Client: My target is ribonuclease Z from Bacillota, possibly just one domain of it, and my binder is a 92-residue minibinder.

Target: MEVILTLENRNGMLFNHRRLSRDRRVCEKILDYSNEKELWMNAYSRKLFTDLTDINSIQVDEEFLDKSQSICFVENQDITPYLPKIDTLVLFQWNRDYPADFFFTVDLSQWNLISTEDFEGTSHEKITMEVYKKDL

Starting binder: DEEIQELADFIANKPNDEARAEAAFSVFDILFNDTDNISKVVREMKKTLKAAKKKLSASALRAVRKAFAEALGVSEEEFEEMLREVREDDDN

What is the site like?

Consultant: It is mostly loops. The target offers Phe15, Asn16 and Arg18 through Arg22, then Arg96 through Pro99, with Ser123, His124 and the helical Tyr44 nearby. The structures are computed models of target and binder together, and the binding outcomes are computational predictions drawn from them, not measurements. Each mutant is compared with the best design so far, the reference.

Client: What about isoleucine in place of Phe10, in the binder's first helix, and valine in place of loop residue Asp34?

Consultant: By the model, this mutant is far less likely to bind. Phe10 rests against the target's Asp97, Tyr98 and Pro99, while Asp34 forms a salt bridge with its Arg19 and a hydrogen bond with its Tyr44. The mutant cannot be placed reliably, and either loss could be responsible.

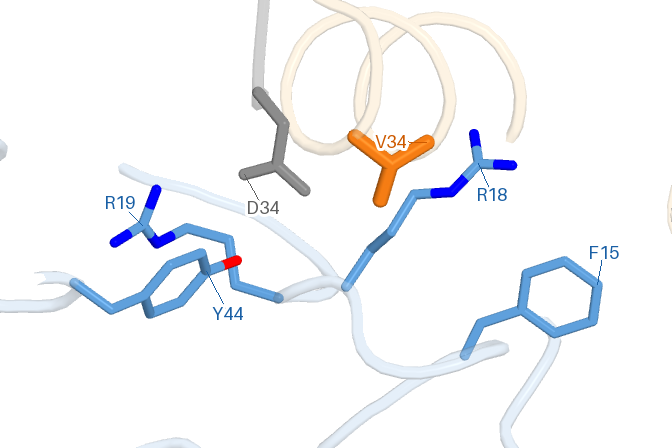
Valine (new, orange) in place of Asp34 (old, gray), laid onto the earlier pose beside target Arg18, Arg19 and Tyr44 (blue). Only one of the repeated predictions is pictured each time, with dashes for its possible hydrogen bonds; some don't hold up in repeat predictions, and the text doesn't count them.

Client: In the second helix, arginine in place of Phe25 and alanine in place of Phe32?

Consultant: The pair is predicted to be more likely to bind and becomes the reference. Phe25 has no consistent partner, whereas Arg25 lies against the target's Arg96 despite their like charges. Arg96 loses its salt bridge to binder Asp29 but gains bonds to binder Glu22 and Ser26, which may explain the gain. Ala32 only grazes the target's Arg22, where Phe32 makes a backbone hydrogen bond. Neither change gets sole credit.

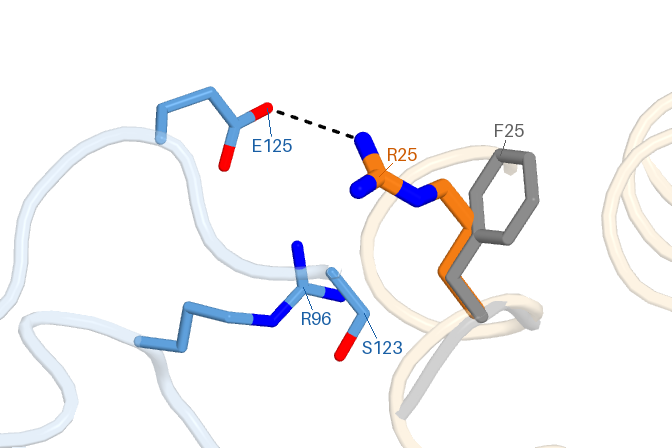
Arginine in place of Phe25, with target Arg96, Ser123 and Glu125.

Client: Aspartate in place of Glu3, in the first helix, with tyrosine in place of Phe10?

Consultant: The model finds it about as likely to bind, so the reference stays. Asp3 keeps the hydrogen bond to the target's Asn16. Tyr10 still covers the target's Tyr98 and Pro99, though Asp97 loses both that contact and its salt bridge to binder Lys14.

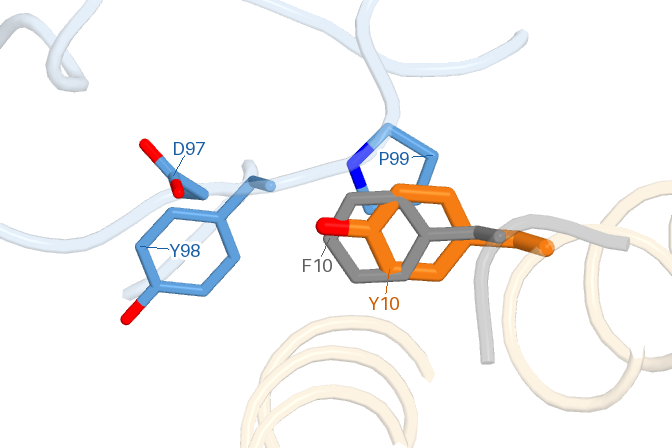
Tyrosine in place of Phe10, with target Asp97, Tyr98 and Pro99.

Client: Glutamine in place of Glu3, and methionine in place of Leu7, one turn along?

Consultant: Predicted binding hardly moves. Gln3 also bonds to the target's Asn16, so a charge seems unnecessary there. Met7 loses leucine's contact with target Pro99 but keeps a nonpolar side chain against Phe15.

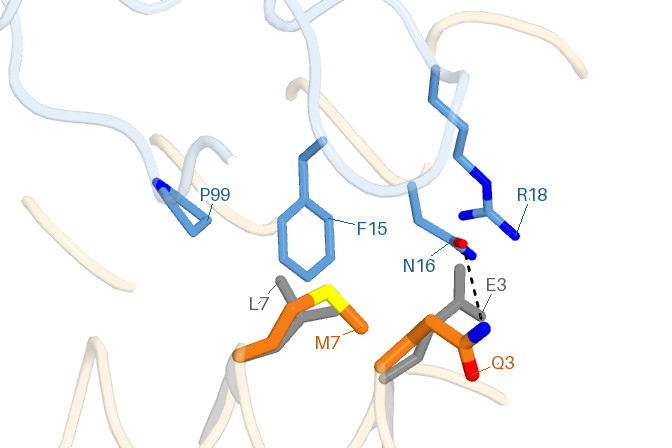
Glutamine in place of Glu3 and methionine in place of Leu7, with target Phe15, Asn16, Arg18 and Pro99.

Client: Phenylalanine in place of Ile30, in the second helix?

Consultant: This one is more likely to bind, by the model, and is carried forward. Ile30 touches the target's Phe15, Leu20, Tyr98 and Pro99, while Phe30 meets Phe15 and Arg18. A flat ring can pair well with another ring or an arginine, so better-matched partners may outweigh broader contact.

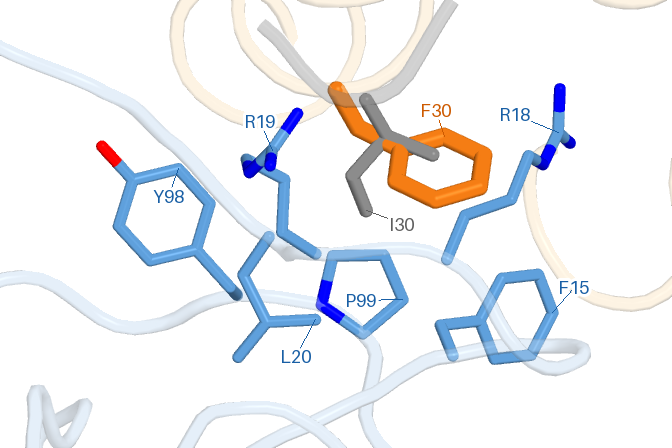
Phenylalanine in place of Ile30, with target Phe15, Arg18, Leu20, Tyr98 and Pro99.

Client: Serine in place of Glu3 and asparagine in place of Leu7?

Consultant: The modeled chance of binding falls sharply. Ser3 keeps the bond to the target's Asn16, but glutamate's salt bridge to Arg18 goes. Asn7 scarcely reaches the target's Phe15 and Pro99, and a polar amide is probably a poor cover for that greasy patch.

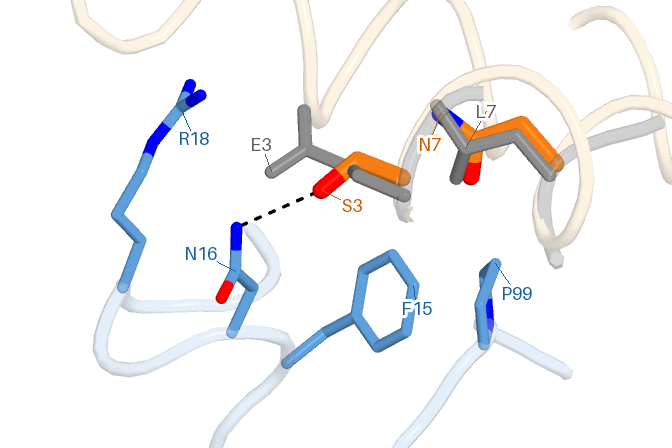
Serine in place of Glu3 and asparagine in place of Leu7, with target Phe15, Asn16, Arg18 and Pro99.

Client: Aspartate in place of Glu6, in the first helix, and glutamine in place of Phe30?

Consultant: Binding is much less likely in the model. Asp6 touches the target's Phe15 just as glutamate does. Gln30 also reaches Phe15 but loses Arg18, making the missing ring the likelier cause.

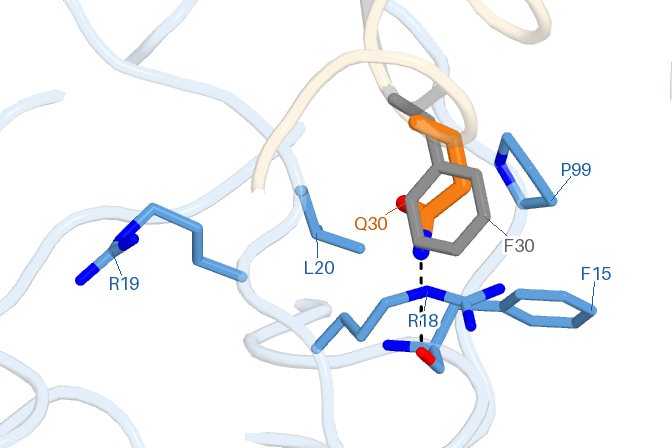
Glutamine in place of Phe30, with target Phe15, Arg18 and Leu20.

Client: Glutamine in place of Asp34 alone?

Consultant: The prediction is essentially unchanged, and so is the reference. Here Asp34 only brushes the target's Arg18. Gln34 leans on it and bonds to the backbone of Arg19, but binder Asn33 loses its own bond there, which looks like an even trade.

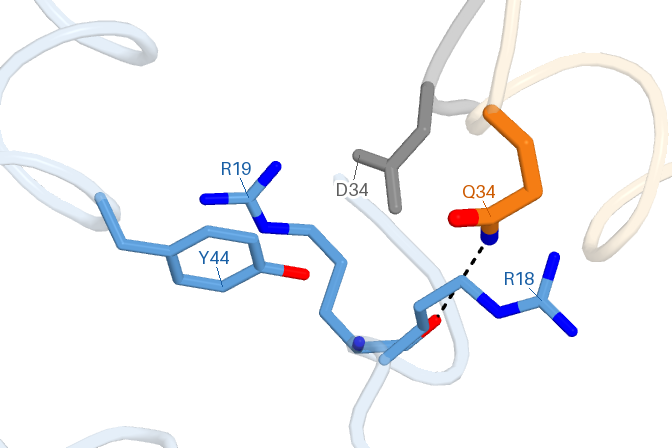
Glutamine in place of Asp34, with target Arg18, Arg19 and Tyr44.

Client: Leucine in place of Glu3, with tyrosine in place of Phe10?

Consultant: That mutant is less likely to bind, according to the model. Leu3 touches the target's Phe15 and Asn16 without glutamate's polar bonds. Tyr10 bonds to the backbone of target Asp97, but binder Lys14 loses its salt bridge there and binder Leu7 leaves Pro99. The contacts don't settle which change is responsible.

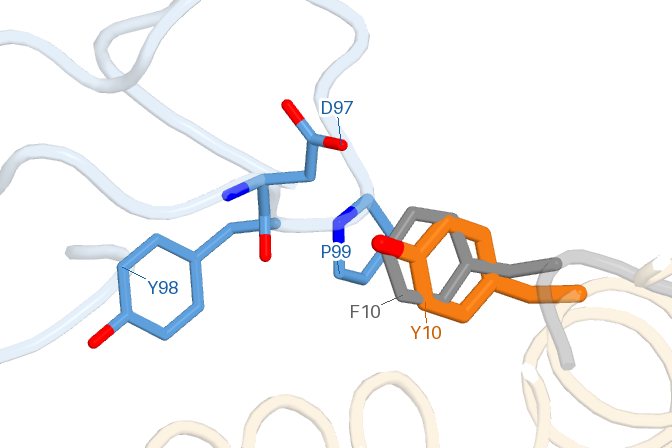
Tyrosine in place of Phe10, with target Asp97, Tyr98 and Pro99.

Client: Methionine in place of Phe10, and methionine in place of Ser26 in the second helix?

Consultant: The model makes binding far less likely. Ser26 bonds to the target's Arg96 and the backbone of Asp97, which a methionine side chain cannot do, and Phe10's ring leaves the same loop. With no dependable pose, the mutant's own contacts are unknown.

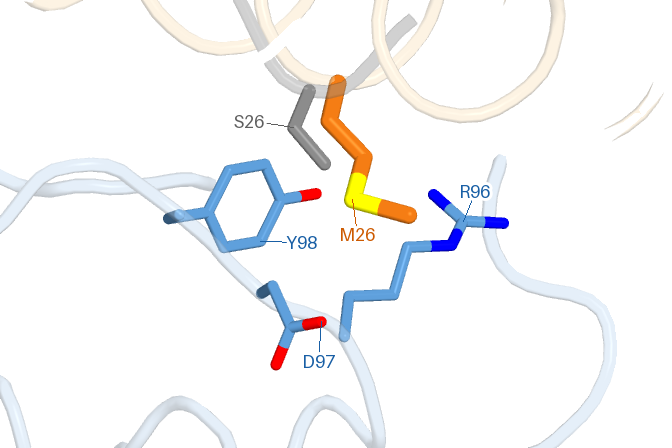
Methionine in place of Ser26, with target Arg96, Asp97 and Tyr98.

Client: Asparagine in place of Glu6?

Consultant: It is predicted to be just about as likely to bind. Either side chain rests on the target's Phe15, so neither the length nor the charge seems essential.

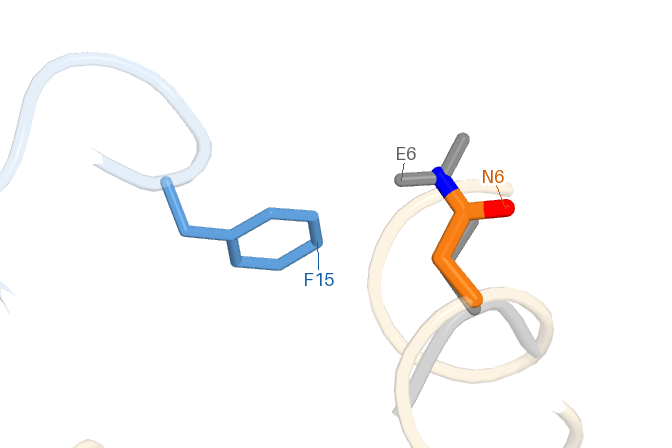
Asparagine in place of Glu6, with target Phe15.

Client: Lysine in place of Arg25, and lysine in place of Phe30?

Consultant: The computed likelihood of binding drops steeply. Both residues at position 25 only skim the target's Arg96. Lys30 trades target Arg18 for Leu20 while staying on Phe15, and a positive charge probably suits this nonpolar spot among arginines poorly.

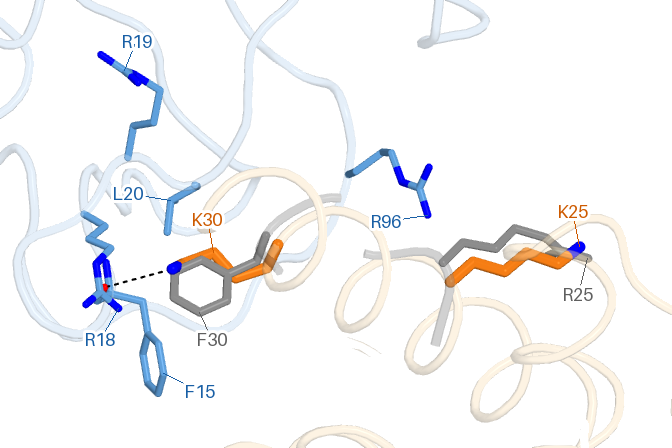
Lysine in place of both Arg25 and Phe30, with target Phe15, Arg18, Leu20 and Arg96.

Client: Arginine in place of Glu3 and valine in place of Phe10?

Consultant: This pair is much less likely to bind, by the model. Arg3 still bonds to the target's Asn16 but cannot form the salt bridge with Arg18. Val10 reaches only target Pro99, leaving Asp97 and Tyr98. Both could contribute.

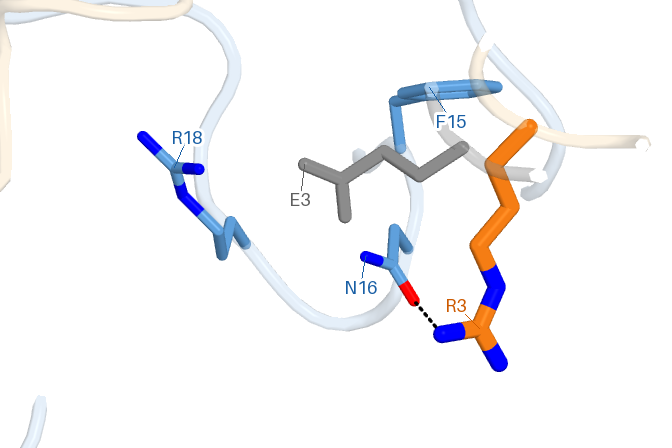
Arginine in place of Glu3, with target Phe15, Asn16 and Arg18.

Client: Alanine in place of Phe10, by itself?

Consultant: That alone makes predicted binding far less likely. Ala10 hardly reaches the target's Pro99 and misses Asp97 and Tyr98, while binder Ser26 loses its bond to Arg96. The ring appears to anchor this loop, which would fit the isoleucine, methionine and valine mutants too.

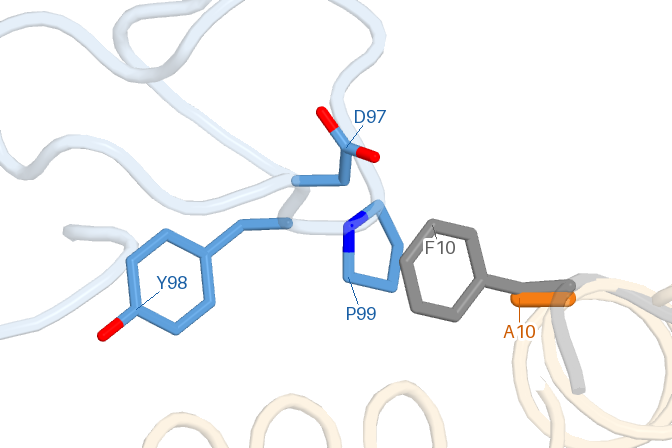
Alanine in place of Phe10, with target Asp97, Tyr98 and Pro99.

Client: Alanine in place of Arg25, and proline in place of Asp29 in the same helix?

Consultant: The model considers it far less likely to bind. Ala25 has no regular partner, and Pro29 gives up aspartate's hydrogen bond and contact with the target's Tyr98. Binder Ser26 loses its hydrogen bonds too, perhaps because proline distorts the helix.

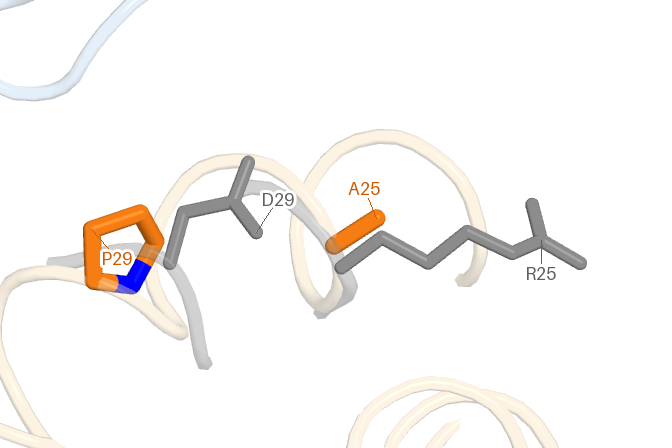
Proline in place of Asp29 and alanine in place of Arg25, with the old binder laid onto the new pose and no target residue close enough to draw.

Client: Tryptophan in place of Phe10?

Consultant: Binding is about equally likely in the model, so phenylalanine stays. Trp10 covers the same target residues, Asp97, Tyr98 and Pro99. A larger ring seems to fit without adding anything.

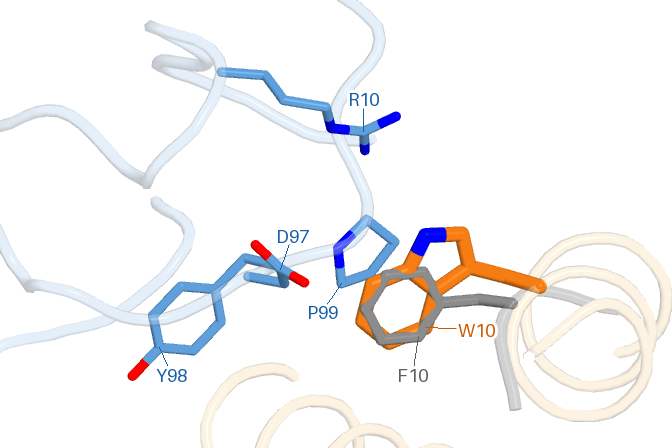
Tryptophan in place of Phe10, with target Arg10, Asp97, Tyr98 and Pro99.

Client: Leucine in place of Phe30, and lysine in place of Asn33 at the end of that helix?

Consultant: The predicted chance of binding is much lower. Leu30 touches the target's Phe15, Leu20 and Pro99 but not Arg18. Asn33 nestles against target Arg19, Ser21 and Arg22, bonding to Arg19's backbone, whereas Lys33 makes only glancing contact. Repulsion from the arginines may add to the loss of the ring.

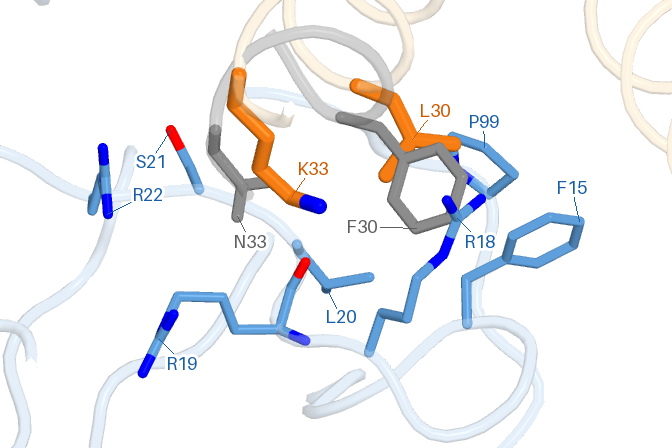
Leucine in place of Phe30 and lysine in place of Asn33, with target Phe15, Arg18 through Arg22, and Pro99.

Client: Methionine in place of Glu3 and alanine in place of Asn33?

Consultant: By the model it is more likely to bind, and it becomes the reference. Met3 lies against the target's Phe15 and Asn16 without polar bonds, as Leu3 does, so losing those bonds cannot alone explain the leucine mutant. Ala33 drops the bond to target Arg19 but still touches it and Ser21. Binder Phe30 gains a backbone-to-backbone hydrogen bond with target Leu20, Ala32 bonds to Arg22, and Asp34 meets Tyr44. The smaller alanine may let the helix settle closer, though neither change is isolated.

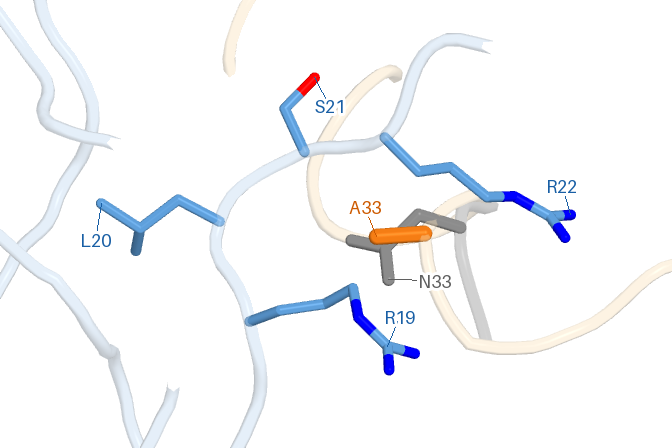
Alanine in place of Asn33, with target Arg19, Leu20, Ser21 and Arg22.

Client: Glutamine in place of Glu6 and proline in place of Ser26?

Consultant: The model sees no real difference. Gln6 stays on the target's Phe15. Pro26 gives up serine's bond to the backbone of target Asp97 but fits against Asp97 and Tyr98, which may compensate. Binder Arg25 also loses a bond to the backbone of target Ser123.

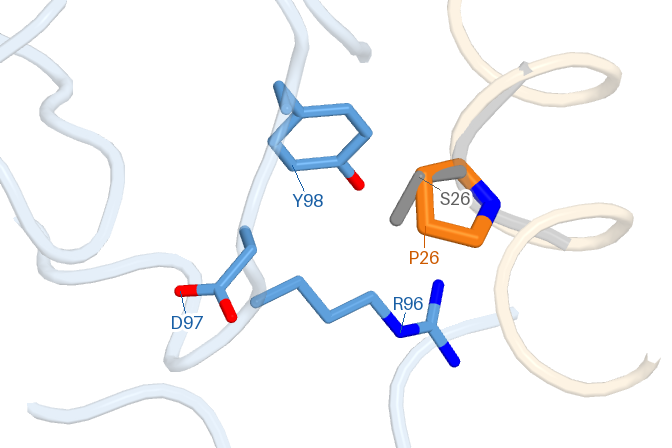
Proline in place of Ser26, with target Arg96, Asp97 and Tyr98.

Client: Which design is best overall?

Consultant: The reference carrying Met3, Arg25, Phe30, Ala32 and Ala33. It is predicted to be far more likely to bind than the start, with a confidently modeled interface.

Final binder: DEMIQELADFIANKPNDEARAEAARSVFDFLAADTDNISKVVREMKKTLKAAKKKLSASALRAVRKAFAEALGVSEEEFEEMLREVREDDDN

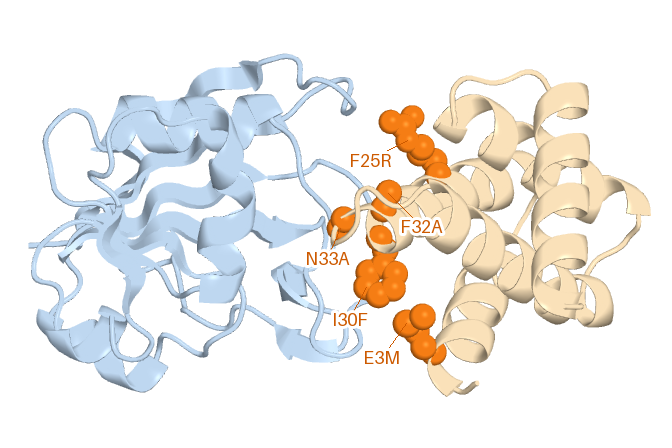
The final complex, with the target pale blue, the binder pale orange and the changed side chains as orange spheres.

Client: So what does this target want?

Consultant: The predictions favor an aromatic ring at binder position 10, over the target's Asp97, Tyr98 and Pro99, and phenylalanine at 30, against its Phe15 and Arg18. A nonpolar side chain suits position 7, beside Phe15.

Around that core, they favor compact residues at 26 and 33. Binder Asp29 bonds to the target's Arg96 and Tyr98, with Arg25 alongside, while the binder's Asp34 and Asp36 pair with the target's Arg18, Arg19 and Arg22. Position 6 tolerates amides, and position 3 accepts acidic, amide or methionine side chains.

The clearest thing to avoid is losing the ring at 10. Lysine at 30 or 33, glutamine or leucine at 30, asparagine at 7, methionine at 26 and proline at 29 also look unfavorable in the model, though each is seen only alongside another change.